Mutating a nanobody against a bacterial histidine kinase

The target is a histidine kinase from a Verrucomicrobiota bacterium, possibly a single domain of it: MQKKVLIVEDNPELSELLRLNFEEAGFSTGTASNGRDALTQARAFSPDLVLLDLMLPELDGFAVCEILRGDPAMAGVRIVMLTGVSGQLTRYAGLESGADDYVTKPINPELLVAKVRKLLCRSPEGERFISSK

The starting nanobody, numbered sequentially like the target: QVQLVESGGGSVQAGGSLRLSCAASGSTFIFNTMGWYRQAPGKQRELVAAIFINGAAAYADFVKGRFTISRDNAKNTVYLQMNSLKPEDTAVYYCKAVRIPRGGGGDYYEYWGQGTQVTVSS

The predicted pose of the binder on its target:
Amino acid sequence: MQKKVLIVEDNPELSELLRLNFEEAGFSTGTASNGRDALTQARAFSPDLVLLDLMLPELDGFAVCEILRGDPAMAGVRIVMLTGVSGQLTRYAGLESGADDYVTKPINPELLVAKVRKLLCRSPEGERFISSK
Amino acid sequence: QVQLVESGGGSVQAGGSLRLSCAASGSTFIFNTMGWYRQAPGKQRELVAAIFINGAAAYADFVKGRFTISRDNAKNTVYLQMNSLKPEDTAVYYCKAVRIPRGGGGDYYEYWGQGTQVTVSS
Repeated sequence: MQKKVLIVEDNPELSELLRLNFEEAGFSTGTASNGRDALTQARAFSPDLVLLDLMLPELDGFAVCEILRGDPAMAGVRIVMLTGVSGQLTRYAGLESGADDYVTKPINPELLVAKVRKLLCRSPEGERFISSK
Repeated sequence: QVQLVESGGGSVQAGGSLRLSCAASGSTFIFNTMGWYRQAPGKQRELVAAIFINGAAAYADFVKGRFTISRDNAKNTVYLQMNSLKPEDTAVYYCKAVRIPRGGGGDYYEYWGQGTQVTVSS
């Protein structure tokens, strides 16, 4: 089954770069350029994972993450935060906001695709404690 | 009725500092996120910095380490310390807060302040 990734990023060049890389890797993609649109698209597109920039116009990414976590229809959605390079967010603080992981900018699209695939596609490493084969 | 009131704006020369404050009144709850936005004449409003309830913060790239957002949950107040100010930082700065009720099914409420003018002269 083809996995669905919603890309929430207000920089159109980065959004398009991510979209192309994820579609080439076999994902179906949706896009949103602000936090309110992200909520609308998450509900309409029903993604398996959301790539979520923290610095969004209208509604910040911390708020979007919290709102999605509080929506029972979105209970299974994975969230990866996209954040700036230095001093903006520690890994621990980012995960306490309810995200499954975070990635610092500048983004390497191939590494991000690999991370998302690992989160969504049951790899032996990613499911070791659940599937204890 | 929740009201957000900004203070601390004003005029300063380039290289100077200002500290913005935004206090919430009429609230019996702590906001999930708070943030500062700015709007310069003829430009779209843009997020400057956001802070989560636990103190985790994120900043726009143009901040480049010059600003620090912080919050005091006991006072329901958010701050923006602005150092090394540049003329391009001239804008109206708005406080925003978001409440996300537990068990609200994805509901949320947004609150905005009236804005405070920051003017940086060369």

All structures and effects on binding described here are computed, and none is measured.

What does T33→K in the nanobody's CDR1 do? It is computed to be strongly unfavorable. T33 hydrogen-bonds to target D60 and fits against target F62 and A63, whereas the lysine design has no reliable binding mode. A positive charge might seem a good partner for D60, but lysine is probably too long for this spot. The starting sequence remains the working design.

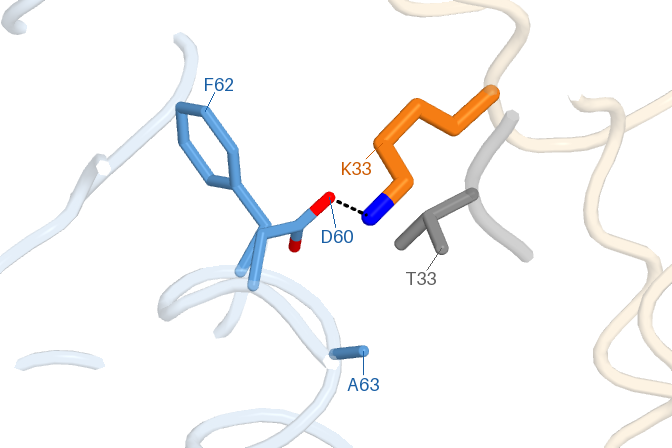
T33→K beside target D60, F62 and A63, with the old side chain in gray, the new one in orange and target residues in blue. These views use one predicted model apiece and draw its polar contacts as dashes; only those that persist from model to model count as bonds in the text.

How does Y108→W/E110→T in CDR3 fare? The pair is computed to be very unfavorable and is dropped. Y108 hydrogen-bonds to target R36 and lies against target L39, L59 and I67. Tryptophan still reaches all four but makes no hydrogen bond. Meanwhile, E110's salt bridge to R36 disappears, and the threonine only grazes target E58. Losing the charge pair is a plausible cause, though the larger ring may contribute.

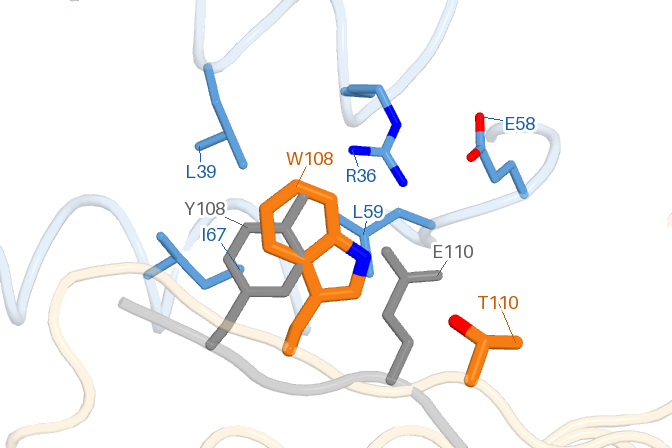
Y108→W/E110→T with target R36, L39, E58, L59 and I67.

What about F52→G in CDR2 with Y108→N in CDR3? The result is computed to be strongly unfavorable, with no dependable pose, and neither mutation is kept. F52 normally covers target F62, E66 and S97, while Y108 covers the patch around target L39. Removing both rings probably gives up too much buried surface.

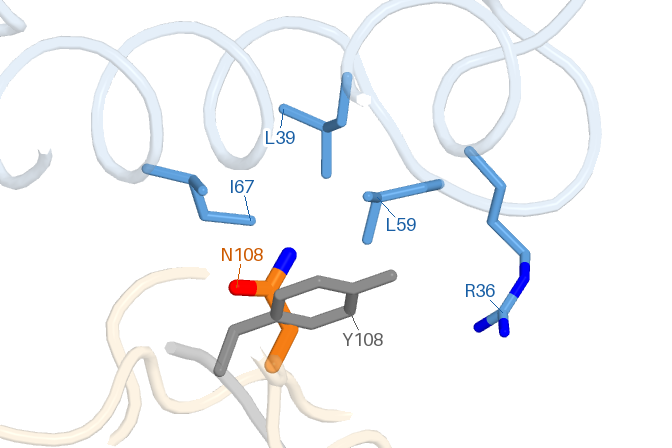
Y108→N, overlaid on the working design's pose, with target R36, L39, L59 and I67.

What happens with I100→E in CDR3? This mutation is computed to be highly unfavorable and is discarded. I100 rests on target A63, E66 and I67, and with glutamate the nanobody cannot be placed with confidence. A carboxylate here would likely be partly buried on a nonpolar surface, next to the like charge of E66.

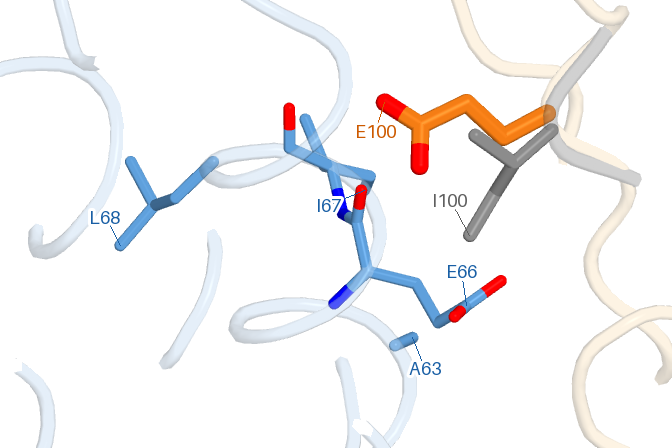
I100→E, overlaid on the working design's pose, with target A63, E66, I67 and L68.

How does N32→Y/T33→F/G106→L, spanning CDR1 and CDR3, compare? It is computed to be strongly unfavorable, and its pose is uncertain. In the working design, which stays, N32 hydrogen-bonds to target E66, T33 to target D60, and the G106 backbone to target R43 and G70. All three side chains grow at once, so crowding is plausible, but no single mutation can be blamed.

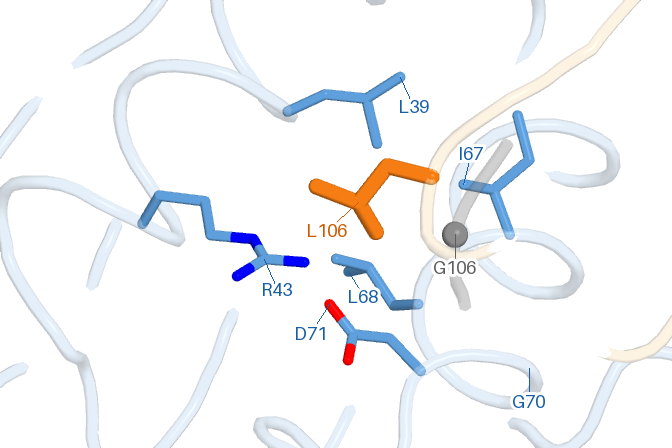
G106→L with target L39, R43, I67, L68, G70 and D71.

What comes of Y59→F in CDR2 with V98→Y/G106→N in CDR3? The set is computed to be very unfavorable and is not adopted. Nanobody Y59 only brushes target M55, but V98 sits against target L59 and A63, where a tyrosine may not fit. With no trustworthy pose, that effect cannot be separated from the change at G106 and its backbone hydrogen bonds.

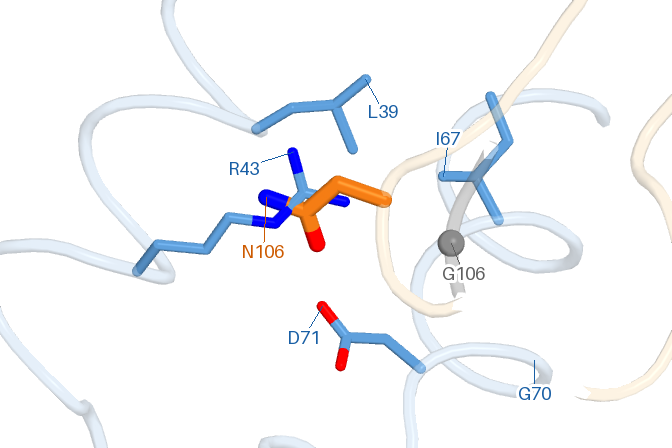
G106→N, overlaid on the working design's pose, with target L39, R43, I67, G70 and D71.

And N32→R/N54→Y/K96→P, one mutation in each CDR? This design is computed to be strongly unfavorable, yields no convincing complex, and is set aside. Originally, N32 hydrogen-bonds to target E66, N54 skims target A93 and E96, and K96 hydrogen-bonds to the backbone of target E58. Proline could distort the base of CDR3, and the two larger residues could also interfere.

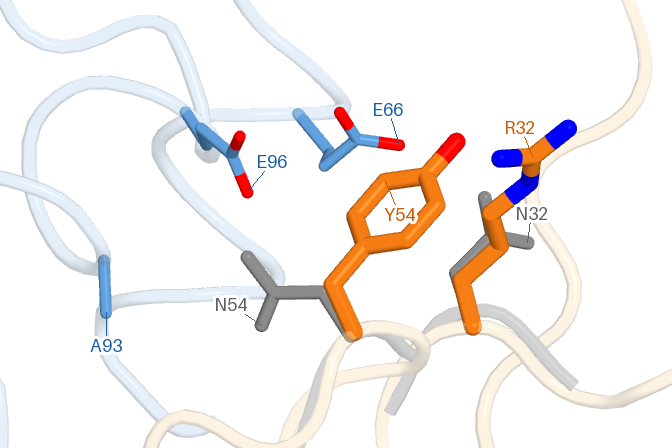
N32→R/N54→Y, overlaid on the working design's pose, with target E66, A93 and E96.

What is the effect of F31→L/T33→H in CDR1 with V98→I in CDR3? It is computed to be highly unfavorable, so the working design is unchanged. Neither residue at nanobody position 31 makes lasting contact. H33 stays on target F62 and A63 but hydrogen-bonds to target E66 instead of D60, and I98 meets target L59, A63 and I67 only lightly. Nanobody A50 also loses D60, and I100 loses A63, suggesting that the larger side chains disturb a close fit.

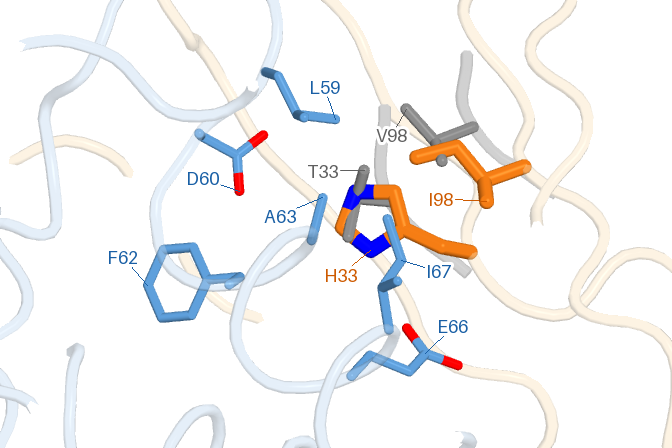
T33→H/V98→I with target L59, D60, F62, A63, E66 and I67.

How does F52→L in CDR2 do alone? The leucine is computed to be unfavorable and is not kept. It retains target F62 but trades target E66 and S97 for A93 and E96. Some contacts form elsewhere, yet nanobody T33 loses its hydrogen bond to target D60, and I100 loses target A63. A flat ring at position 52 may seat the nanobody better than a branched chain.

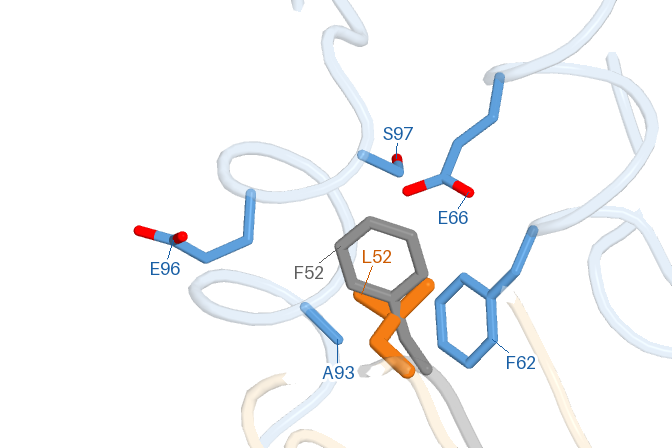
F52→L with target F62, E66, A93, E96 and S97.

What does G106→L in CDR3 do alone? It is computed to be favorable and enters the working design. The glycine's backbone hydrogen bonds to target R43 and G70 give way to leucine packing against target L39, R43, I67 and D71. Elsewhere, nanobody N54 gains a hydrogen bond to the backbone of target A93, while V98 loses target A63. Covering the nonpolar patch apparently outweighs the lost bonds. The earlier loss with this leucine therefore probably arose from the accompanying CDR1 mutations.

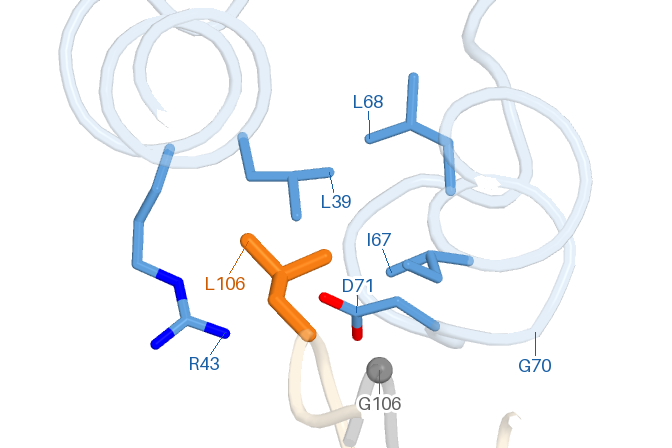
G106→L with target L39, R43, I67, L68, G70 and D71.

What follows from F52→H/I53→T in CDR2? The pair is computed to be favorable, and both mutations are carried forward. Histidine keeps a ring against target F62 and S97 and adds a hydrogen bond to target E66, which phenylalanine could only lean on. Nanobody position 53 has no persistent target contact before or after. The new bond is an appealing explanation, but the threonine's share is unknown.

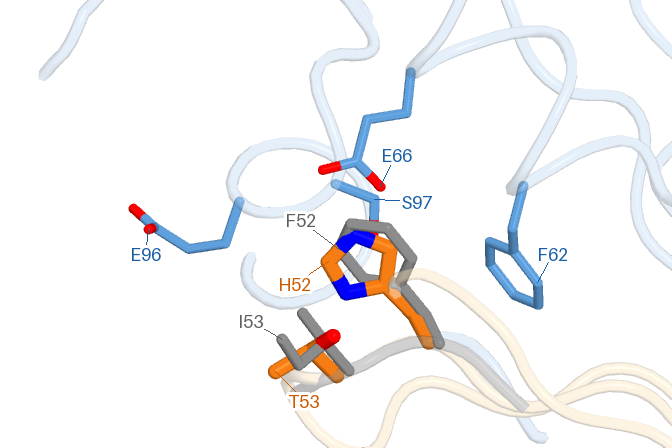
F52→H/I53→T with target F62, E66, E96 and S97.

How does K96→H/Y108→F/E110→D in CDR3 turn out? The trio is computed to be favorable and joins the working design. H96 lies against target L59, replacing lysine's hydrogen bond to the target E58 backbone. F108 gives up the hydrogen bond to target R36 but still covers R36, L39, L59 and I67, and D110 preserves the salt bridge. Nanobody framework residue Y37 moves its hydrogen bond from the backbone of E58 to that of L59 and picks up target P57, while V98 regains target A63. Credit cannot be divided, but the hydroxyl at 108 appears dispensable in this setting.

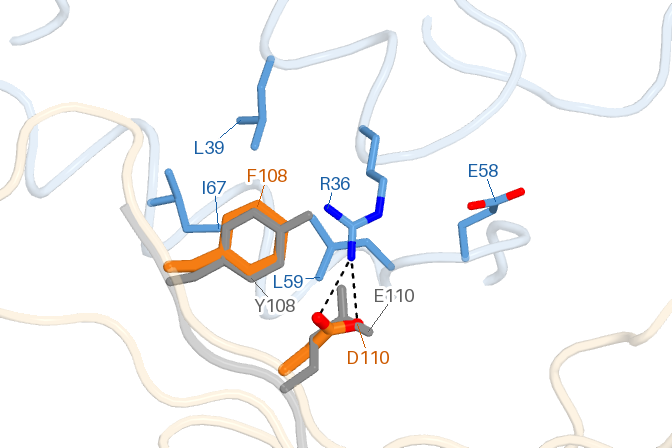
Y108→F/E110→D with target R36, L39, E58, L59 and I67.

What about I100→L in CDR3? This swap of isomers is computed to be unfavorable, and isoleucine stays. Leucine keeps target E66 and I67 but misses A63. Nanobody H52 gains packing with E66, while N32 loses it and T33 packs less on target D60. Branching close to the backbone seems to suit this site, so shape matters as well as hydrophobicity.

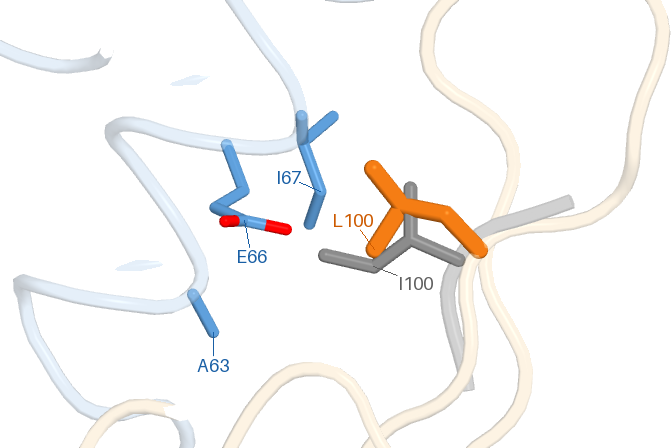
I100→L with target A63, E66 and I67.

What does F108→G in CDR3 change? Glycine is computed to be unfavorable and is rejected. Where the ring spans target R36, L39, L59 and I67, only a faint contact with I67 remains. Nanobody L106 also loses L39, which suggests that the two side chains support each other on this patch.

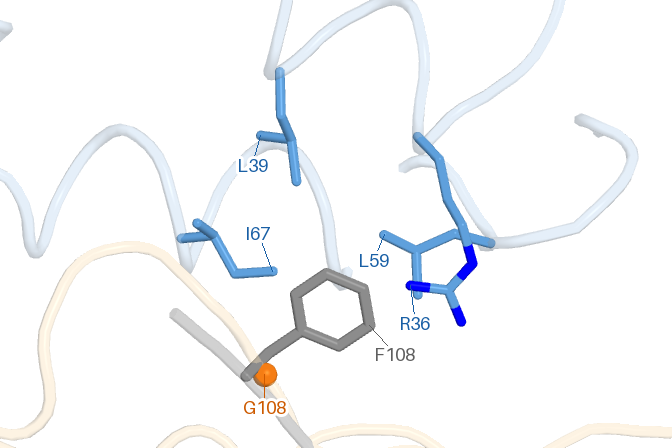
F108→G with target R36, L39, L59 and I67.

How does A50→G/A58→R in CDR2 with F108→P in CDR3 perform? The combination is computed to be strongly unfavorable, has no reliable pose, and is dropped. Nanobody A50 fits against target D60 and F62, and A58 against target L54 and F62. Glycine may leave a gap and arginine may overfill its space, while proline removes the ring at 108 and constrains the loop. Any of these could contribute.

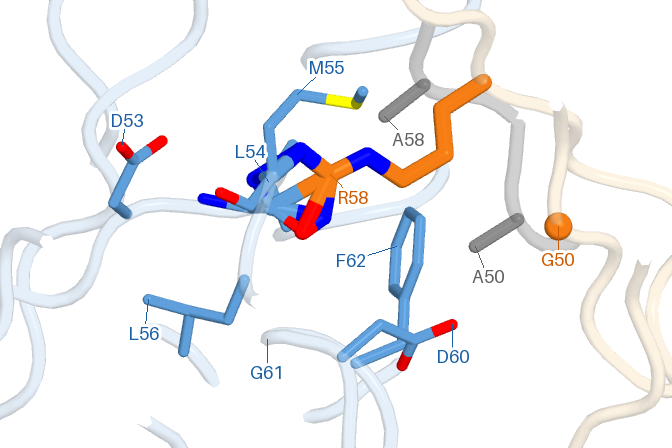
A50→G/A58→R with target D53, L54, M55, L56, D60, G61 and F62.

What happens with T33→H in CDR1 and L106→G in CDR3? Together they are computed to be very unfavorable, and the working design stands. H33 again exchanges target D60 for a hydrogen bond to target E66. G106 recovers its backbone bonds to target R43 and G70 but gives up the leucine's packing, which by now includes target L68. Nanobody A50 and H52 both lose target F62, despite some new contacts elsewhere. Reversing a helpful mutation and enlarging residue 33 probably both cost something.

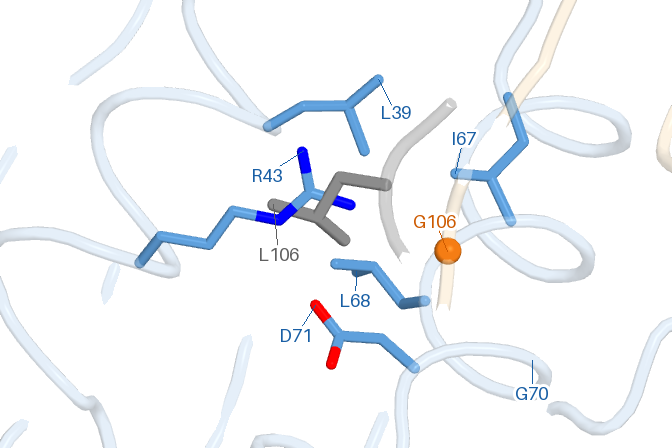
L106→G with target L39, R43, I67, L68, G70 and D71.

The best design overall carries F52→H/I53→T/K96→H/G106→L/Y108→F/E110→D. It is computed to be much more favorable than the start, with a confidently predicted interface.

Its sequence: QVQLVESGGGSVQAGGSLRLSCAASGSTFIFNTMGWYRQAPGKQRELVAAIHTNGAAAYADFVKGRFTISRDNAKNTVYLQMNSLKPEDTAVYYCHAVRIPRGGGLDFYDYWGQGTQVTVSS

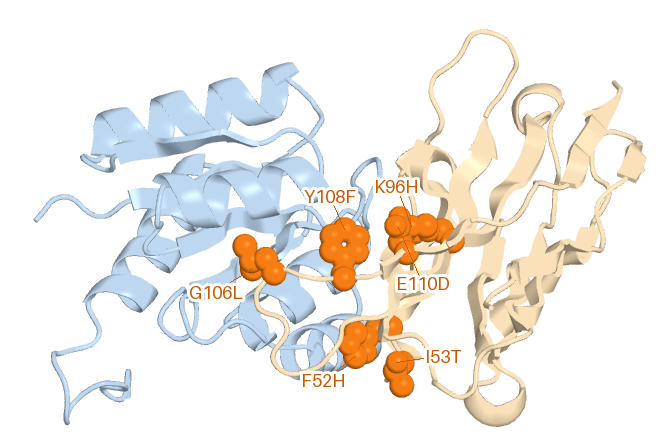
The whole final complex, with the target in pale blue, the nanobody in pale orange and the side chains that differ from the start as orange spheres.

Against this target, the predictions favor nonpolar cover for the surface formed by target L39, L59, A63 and I67. The nanobody supplies it with leucine at 106, phenylalanine at 108, isoleucine at 100 and valine at 98, joined by histidine at 96. Around target F62, they favor a ring at nanobody position 52, with alanines at 50, 56 and 58 in the best design. Polar partners complete the interface: nanobody T33 for target D60, N32 and H52 for target E66, Y37 for the target L59 backbone, and an acid at 110 for target R36.

The predictions argue against larger residues at nanobody position 33, a negative charge or altered branching at 100, and losing the ring at 52 or 108. Bulk at 58 or 98 and a neutral residue at 110 also look risky, although these appear only alongside other mutations.